Biochemist: The target is the HTH gntR-type domain of YhdI, an uncharacterized transcriptional regulator from Bacillus subtilis.

Target sequence: TPLYEQLYTFFKQEISHARITKGTRLPSKRRLSSLLDVSTATIERAYEQLTAEGYVKSKPKIGWFAAEV

Starting antibody Fv, numbered sequentially along each chain: VH: EVQLVESGGGLVQPGGSLRLSCAASGFPFSFAYMNWVRQAPGKGLEWVGEIRLKTNSYTTHYAESVKGRFTISRDDSKNSLYLQMNSLKTEDTAVYYCARAFKFESGDDYYLDLFDPWGQGTTVTVSS VL: DIVMTQTPLSLSVTPGQPASISCKSSQSLVKGGGITYLNWVLQKPGQSPQRLIYEVSRRASGVPDRFSGSGSGTDFTLKISRVEAEDVGVYYCMQVLTYYTFGQGTKLEIK

Predicted complex (target, then binder):
């Protein structure tokens, strides 16, 4: 399974089942990239898709946050 | 659904050895720090140890009560966590839980620590 | 090691009444950036432990708003505004700053 799909599926499941609750700040792209050995572009793509689908909200210069679904 | 299932518990004599397993499903196992926590009969929770990620070279850390006797390992290809227990003592009698932790530091203001879920536990009894 | 001390160790509460559990750490749980590394865990009778509150005051999934956490530094409190029968169990505070340490637990019973 491609790493992008693993990241997307993970966050989608954790947010939709409210294990990551509304308003929780998600890791920065740089931090998650270092922790998981995944390119920041891959993480950005996953975060952007989650945002487009309403699972995540971006707050400029602050970060990425779990949304209510 | 996210699940953690422990196995390998049983009756063992003092000085013996036992290996516990924890099968994970429903999430990318390789993203999570994994932990063992135990609970002696009628007692509270006691953290046993942690194993980190491949990017951390799978480093481990243990409570003093088990250091040198217990070894935590993981196999990310099998979504499995293990606890090798050697030189067992009667005070090691407990229900053993595995637990998932996501520990993310932003470096600045925020730190996410999701210490859940927990498995159902497997019982280890150390008795002569 | 960080020692976590809970009081009381046992609590008997009439349904509908409030409950309060105190947790004190032997050293500050605040890290750079102001984040406080204190969680609460609930173990209901016959069940595995489950996350209740993280980061002092953030409720886990499915936790009713009658549960609230507060505190700073070394002193923390879990409050239940109106205790219900389903709240029975053992409540543990848990530091998550340097690995993990649990308090002794507080057993909540209905009377």
């Amino acid at each position: 399974t491609p790493l992008y799909e693993q990241l997307y599926t993970f966050f989608k499941q954790e947010i939709s089942h409210a294990r990551i609750t509304k308003g929780t700040r998600l890791p920065s792209k740089r931090r998650l990239s270092s922790l998981l050995d995944v390119s920041t572009a891959t993480i950005e793509r996953a975060y952007e898709q989650l945002t487009a689908e309403g699972y995540v909200k971006s707050k400029p210069k602050i970060g990425w946050f779990a949304a209510e679904v | 659904e996210v699940q953690l299932v422990e196995s390998g518990g049983g009756l063992v004599q003092p000085g013996g050895s036992l290996r516990l397993s924890c099968a994970a499903s429903g999430f990318p196992f390789s993203f999570a720090y994994m932990n063992w926590v135990r609970q002696a009969p009628g007692k509270g929770l006691e953290w046993v140890g942690e194993i980190r990620l491949k990017t951390n070279s799978y480093t481990t850390h243990y409570a003093e009560s088990v250091k040198g006797r217990f070894t935590i390992s993981r196999d990310d290809s099998k979504n499995s966590l293990y606890l090798q227990m050697n030189s067992l003592k009667t005070e090691d009698t407990a229900v053993y839980y595995c637990a998932r932790a996501f520990k993310f530091e932003s470096g600045d203001d925020y730190y996410l620590d999701l210490f859940d879920p927990w498995g159902q536990g497997t019982t280890v009894t150390v008795s002569s | 090691d960080i020692v976590m001390t809970q009081t009381p160790l046992s609590l008997s509460v009439t349904p509908g009444q409030p409950a309060s559990i105190s947790c004190k750490s032997s050293q500050s749980l605040v890290k750079g950036g102001g984040i406080t590394y204190l969680n609460w865990v609930l173990q209901k009778p016959g069940q595995s432990p489950q996350r209740l509150i993280y980061e002092v005051s953030r409720r886990a999934s499915g936790v009713p708003d009658r549960f609230s956490g507060s505190g700073s530094g070394t002193d923390f409190t879990l409050k239940i505004s109106r205790v219900e029968a389903e709240d029975v169990g053992v409540y543990y505070c848990m530091q998550v700053l340097t690995y993990y340490t649990f308090g002794q637990g507080t057993k909540l019973e209905i009377k």

Structural biologist: All the structures and outcomes here are computed predictions, not measurements.

Biochemist: The first mutant is heavy T55M + light Y54R + light S61I. What do the original residues touch?

Structural biologist: Heavy Thr55 hydrogen-bonds to the target's Leu35 backbone, light Tyr54 to its Thr21, and light Ser61 to its His17 backbone. Predicted binding is reduced, so the starting design remains our reference. The mutant cannot be placed reliably, perhaps because three hydrogen-bonding side chains change at once.

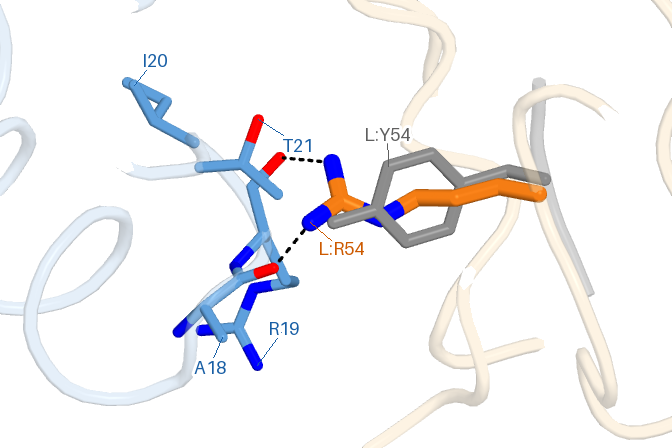
Light Y54R, with the old binder overlaid on the new pose, shows the old side chain in gray, the new in orange and target Ala18, Arg19, Ile20 and Thr21 in blue. Each close-up shows one of several predicted models, with close polar atoms joined by dashes; only those that persist from model to model count as bonds in the text.

Biochemist: What about heavy S30H + K103L + D116G?

Structural biologist: Heavy Ser30 has no stable contact, heavy Lys103 grazes target Leu35, and heavy Asp116 grazes target Arg19. This mutant is predicted to bind more tightly and becomes the reference. Heavy Leu103 nestles against target Pro27, Arg31 and Leu35, the heavy Gly116 backbone hydrogen-bonds to target Arg19, and heavy His30 brushes target Leu3 and Gln6. Leucine plausibly suits a greasy patch beside an arginine better than lysine does, though the three replacements share the credit.

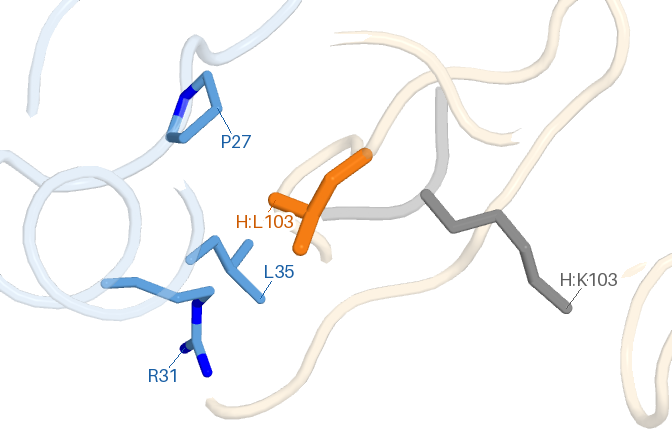
Heavy K103L with target Pro27, Arg31 and Leu35.

Biochemist: And heavy A32M + T55K + F115S?

Structural biologist: Heavy Ala32 has no steady partner, heavy Thr55 touches target Leu35 and Asp37, and heavy Phe115 lies against target Glu14 and Arg19. The combination is computed to be slightly unfavorable. Heavy Met32 reaches target Phe10 and heavy Lys55 bonds to the target's Ser34 backbone, but heavy Ser115 loses contact, which may outweigh those gains.

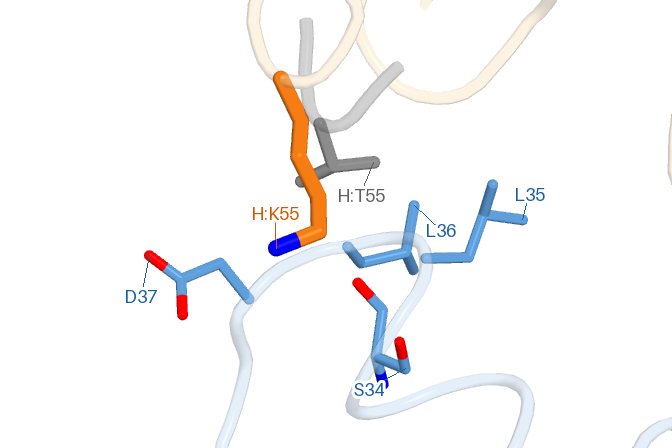
Heavy T55K with target Ser34, Leu35, Leu36 and Asp37.

Biochemist: How does heavy L103F + heavy G107N + light S61L fare?

Structural biologist: Heavy Leu103 covers target Pro27, Arg31 and Leu35, the heavy Gly107 backbone bonds to target Arg25, and light Ser61 touches target Ala18. The mutant is predicted to bind more weakly. The antibody shifts, heavy Phe103 only skims target Leu35, and heavy Asn107 disengages. Light Leu61 adds contact with target Thr21, apparently too little to compensate.

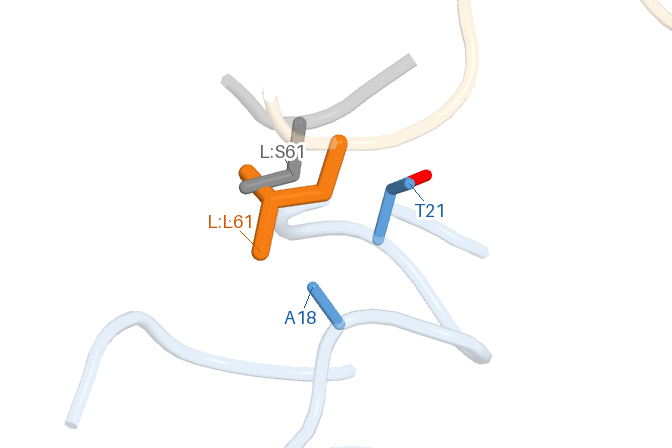
Light S61L with target Ala18 and Thr21.

Biochemist: What happens with heavy F31M + Y110K + F115D?

Structural biologist: Heavy Phe31 rests on the target's Leu7 and Leu36, heavy Tyr110 on its Arg31, and heavy Phe115 on its Glu14 and Arg19. Predicted binding is greatly reduced, and no dependable arrangement emerges. Removing three aromatic rings while potentially putting like charges near target Arg31 and Glu14 is a plausible cause.

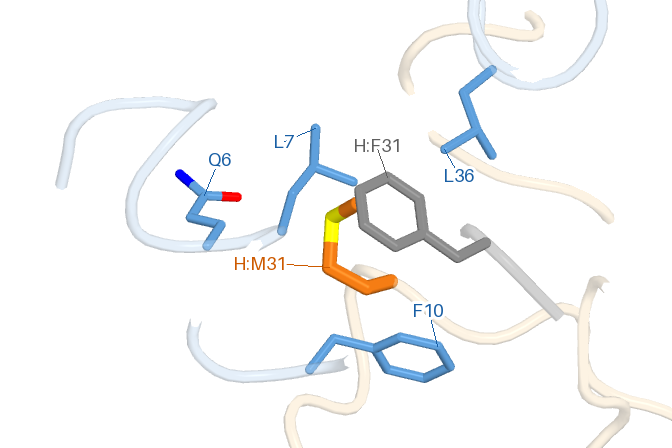
Heavy F31M with target Gln6, Leu7, Phe10 and Leu36.

Biochemist: And heavy T55S + L103F + E105D?

Structural biologist: Heavy Thr55 and Leu103 both touch target Leu35, while heavy Glu105 forms a salt bridge with target Arg31. Predicted binding is essentially unchanged, and the reference stays. Heavy Ser55 keeps the bond to the target's Leu35 backbone, heavy Phe103 meets its Leu35 and Leu36, and heavy Asp105 pairs with its Arg25 instead. Similar chemistry seems to supply comparable contacts.

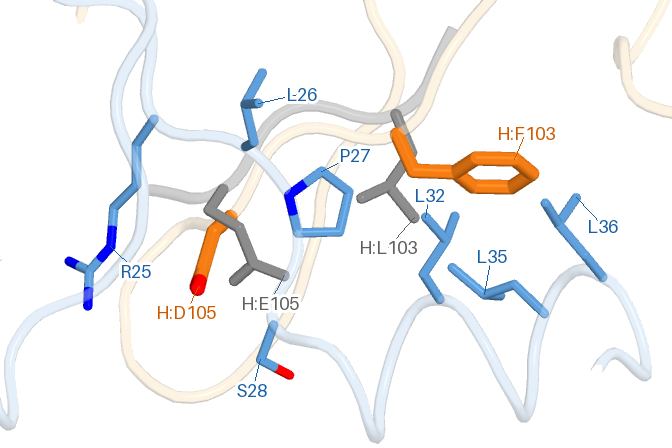
Heavy E105D + L103F with target residues including Arg25, Pro27, Leu35 and Leu36.

Biochemist: What of heavy A32L + heavy R52E + light I35K?

Structural biologist: None of the original residues touches the target consistently. These replacements are predicted to stabilize the complex greatly, and all enter the reference. Heavy Leu32 now lies against target Phe10, probably burying more of its ring. Heavy Glu52 and light Lys35 still lack steady contacts, but could act indirectly, so leucine cannot take sole credit.

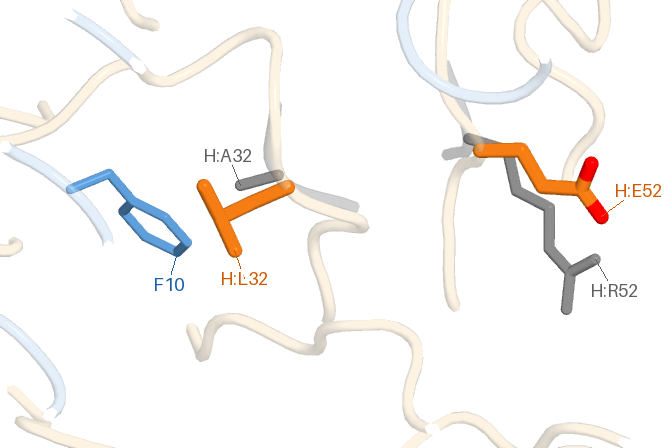
Heavy A32L + R52E with target Phe10.

Biochemist: How about heavy F31V + R100N + Y110H?

Structural biologist: Heavy Phe31 contacts target Gln6, Leu7, Phe10 and Leu36. Heavy Arg100 forms a salt bridge with target Glu14, though it is also near target Arg19, and heavy Tyr110 touches target Arg31. The set is computed to be highly unfavorable. Its placement is uncertain, but smaller side chains probably sacrifice both hydrophobic coverage and the charge pair.

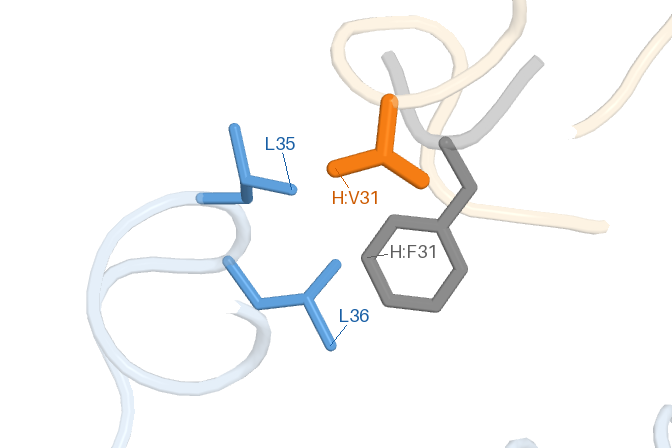
Heavy F31V with target Leu35 and Leu36, the old binder overlaid on the new pose.

Biochemist: And heavy F115I + light V56A?

Structural biologist: Heavy Phe115 leans on target Glu14 and Arg19, while light Val56 has no regular partner. Predicted binding is improved, making this the reference. Heavy Ile115 keeps only the contact with target Arg19. Light Ala56 stays out of contact, but nearby light Tyr54 gains packing against target Thr21 and a hydrogen bond to the target's Lys22 backbone. The smaller side chains may let this target loop settle closer.

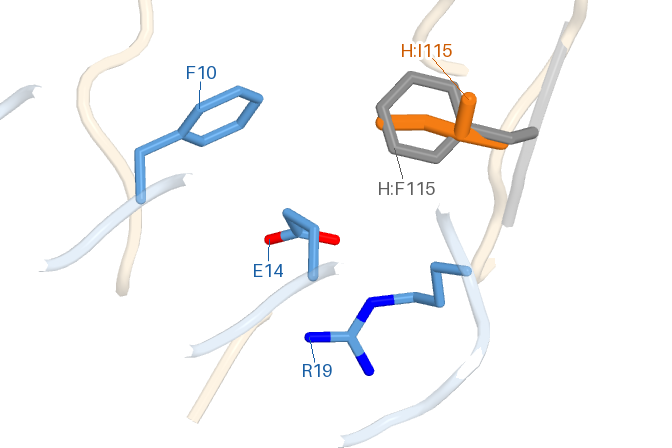
Heavy F115I with target Phe10, Glu14 and Arg19.

Biochemist: What does heavy T55R + I115D do?

Structural biologist: Heavy Thr55 bonds to the target's Leu35 backbone, and heavy Ile115 touches its Arg19. The pair is predicted to destabilize the complex severely. Heavy Arg55 gains a salt bridge with target Asp37, but heavy Asp115 sits near target Glu14, and heavy Phe31 loses target Gln6 and Phe10. Repulsion between the acids may disturb packing along that helix.

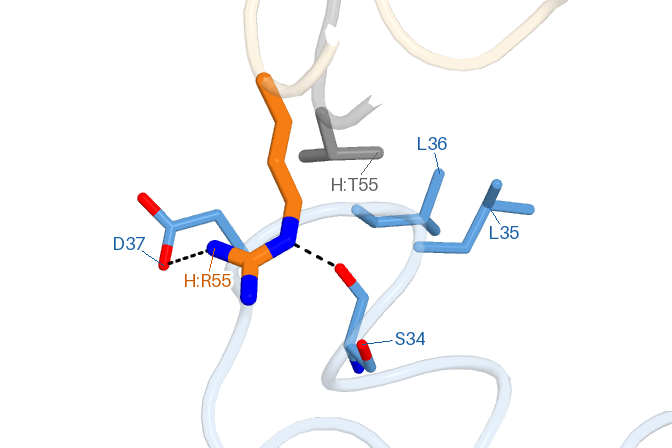
Heavy T55R with target Ser34, Leu35, Leu36 and Asp37.

Biochemist: And heavy I115E + G116Q?

Structural biologist: Heavy Ile115 rests on target Arg19, and heavy Gly116 now only brushes target Glu14 and Arg19. Predicted binding is reduced. Heavy Glu115 forms a salt bridge with target Arg19 but also approaches target Glu14, while heavy Gln116 adds little contact. An acid here seems unable to reach the attractive charge without meeting the repulsive one.

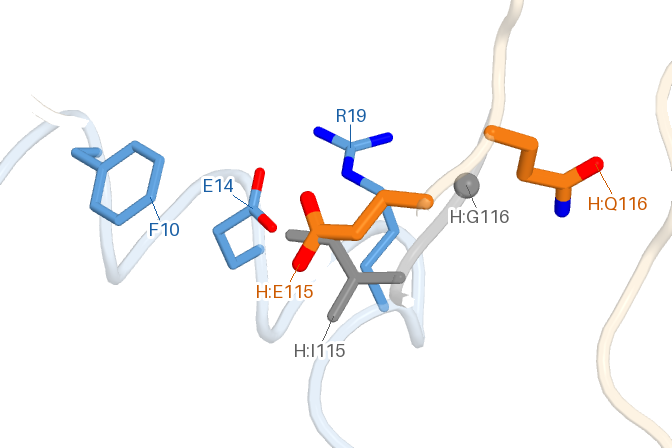
Heavy I115E + G116Q with target Phe10, Glu14 and Arg19.

Biochemist: What about heavy L32Y + heavy G116D + light K35T?

Structural biologist: Heavy Leu32 contacts target Phe10, heavy Gly116 skims target Glu14 and Arg19, and light Lys35 has no stable partner. The mutant is predicted to bind far more weakly. Without a trustworthy pose, I can only suggest that tyrosine crowds target Phe10 or that aspartate is unwelcome near target Glu14.

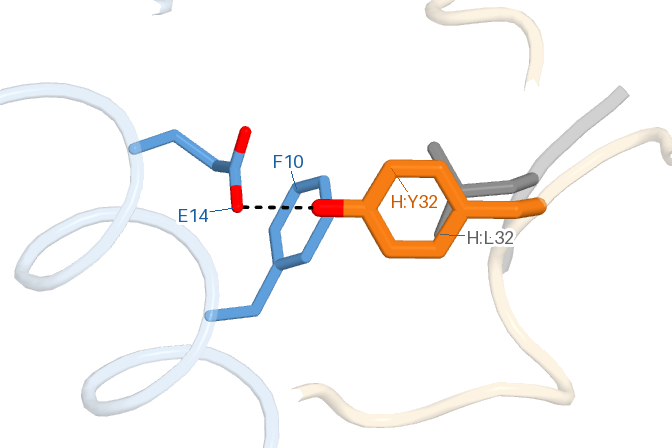
Heavy L32Y with target Phe10 and Glu14.

Biochemist: How does heavy H30S + L103K + F104Y compare?

Structural biologist: In the reference, heavy His30 hydrogen-bonds to the target's Gln6, heavy Leu103 covers its Pro27, Arg31 and Leu35, and heavy Phe104 touches its Ile20 and Thr24. Predicted binding is sharply reduced. The antibody moves, heavy Ser30 loses contact, and heavy Lys103 merely grazes target Leu35. Heavy Tyr104 turns to the target's Pro27 and Arg25 backbone. The more polar residues at heavy 103 and 104 probably give up useful hydrophobic packing.

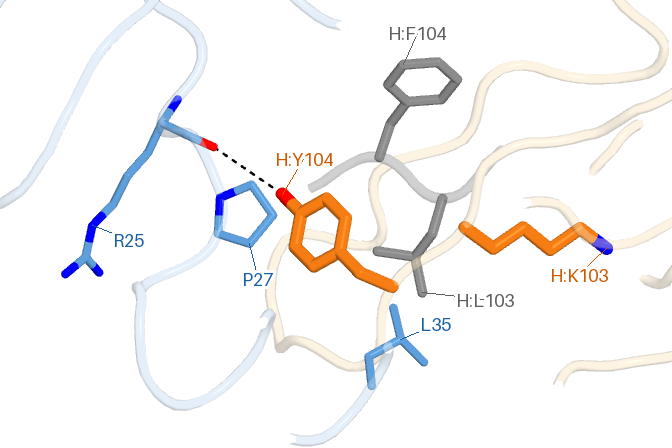
Heavy F104Y + L103K with target Arg25, Pro27 and Leu35, the old binder overlaid on the new pose.

Biochemist: And heavy F104L + G107E?

Structural biologist: Heavy Phe104 spans target Ile20 and Thr24, and the heavy Gly107 backbone bonds to target Arg25. These replacements are computed to be unfavorable. Heavy Leu104 retains only target Thr24, and heavy Glu107 hardly reaches target Arg25, forming no salt bridge. Leucine may be too short to replace the ring.

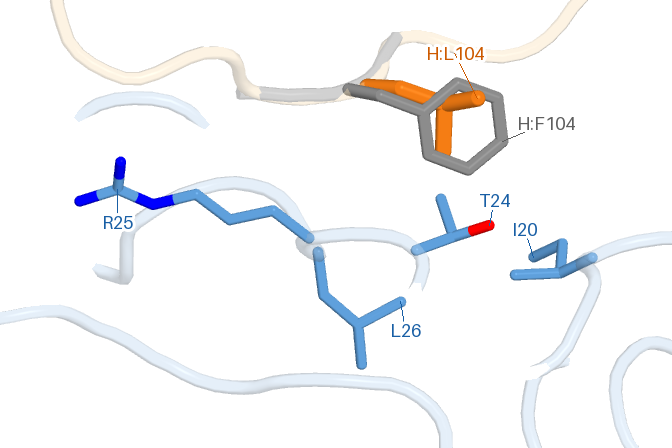
Heavy F104L with target Ile20, Thr24, Arg25 and Leu26.

Biochemist: What comes of heavy L32F + L103K + G116D?

Structural biologist: Heavy Leu32 meets the target's Phe10, heavy Leu103 its Pro27, Arg31 and Leu35, and heavy Gly116 lies at the edge of its Glu14 and Arg19. The combination is predicted to destabilize the complex greatly, and its geometry is unresolved. Heavy Lys103 and Asp116 undo replacements carried forward earlier, and a ring at heavy 32 may again be too bulky.

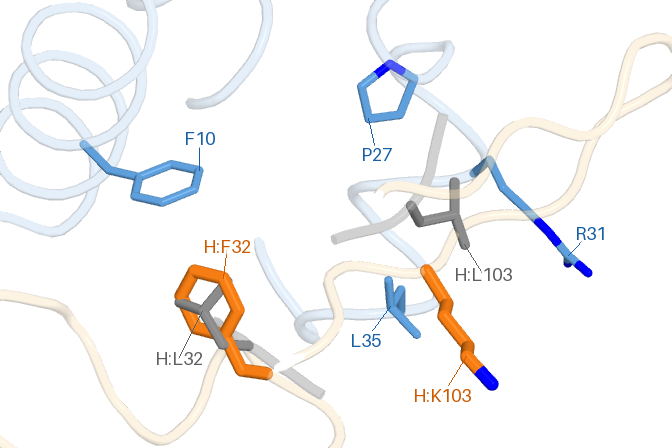
Heavy L103K + L32F with target Phe10, Pro27, Arg31 and Leu35.

Biochemist: And heavy G107Y + light Y54Q?

Structural biologist: The heavy Gly107 backbone bonds to target Arg25, while light Tyr54 touches target Thr21 and bonds to the target's Lys22 backbone. Predicted binding is slightly improved, and both replacements are kept. Light Gln54 hydrogen-bonds to target Thr21, and light Arg58 takes over the bond to target Lys22. Heavy Tyr107 only brushes target Arg25, so the rearranged polar contacts may explain the small gain, though neither replacement is tested alone.

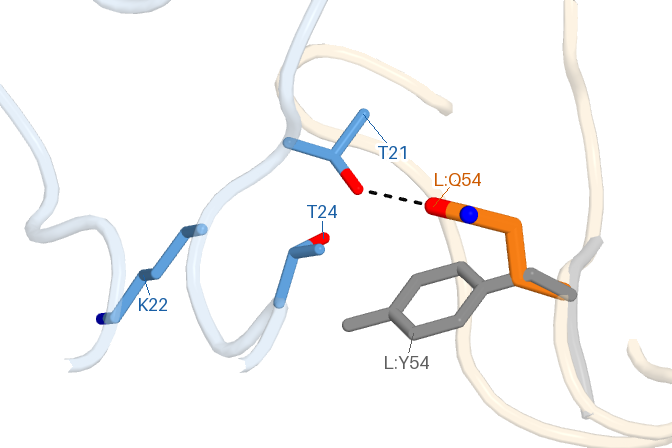
Light Y54Q with target Thr21, Lys22 and Thr24.

Biochemist: Which design comes out best overall?

Structural biologist: That one, which is predicted to bind far more tightly than the start. It carries heavy S30H + A32L + R52E + K103L + G107Y + F115I + D116G and light I35K + Y54Q + V56A.

Its sequence is: VH: EVQLVESGGGLVQPGGSLRLSCAASGFPFHFLYMNWVRQAPGKGLEWVGEIELKTNSYTTHYAESVKGRFTISRDDSKNSLYLQMNSLKTEDTAVYYCARAFLFESYDDYYLDLIGPWGQGTTVTVSS VL: DIVMTQTPLSLSVTPGQPASISCKSSQSLVKGGGKTYLNWVLQKPGQSPQRLIQEASRRASGVPDRFSGSGSGTDFTLKISRVEAEDVGVYYCMQVLTYYTFGQGTKLEIK

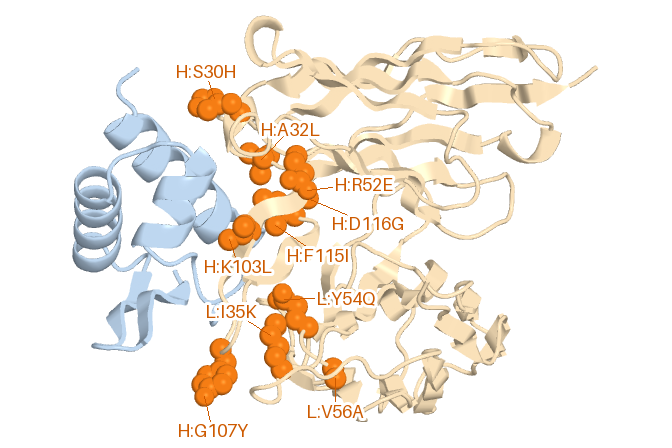
The final complex, with the target pale blue, the binder pale orange and side chains that differ from the start as orange spheres.

Biochemist: So what does this target want from a binder?

Structural biologist: The predictions favor well-fitted hydrophobic side chains, although grouped replacements make each preference an inference. Heavy Phe31, Leu32 and Phe102 gather around target Phe10. Heavy Leu103 covers target Pro27, Arg31 and Leu35, heavy Phe104 reaches target Ile20 and Thr24, heavy Tyr110 rests on target Arg31, and heavy Ile115 lies against target Arg19.

They also favor keeping the surrounding polar contacts: heavy Arg100 opposite target Glu14, an acid at heavy 105 for target Arg31 or Arg25, a small hydroxyl side chain at heavy 55 for the target's Leu35 backbone, and a neutral hydrogen-bonding residue at light 54 beside target Thr21.

They argue against acids at heavy 115, replacing glycine at heavy 116, lysine at heavy 103, aromatic rings at heavy 32, and giving up the phenylalanines at heavy 31 and 104.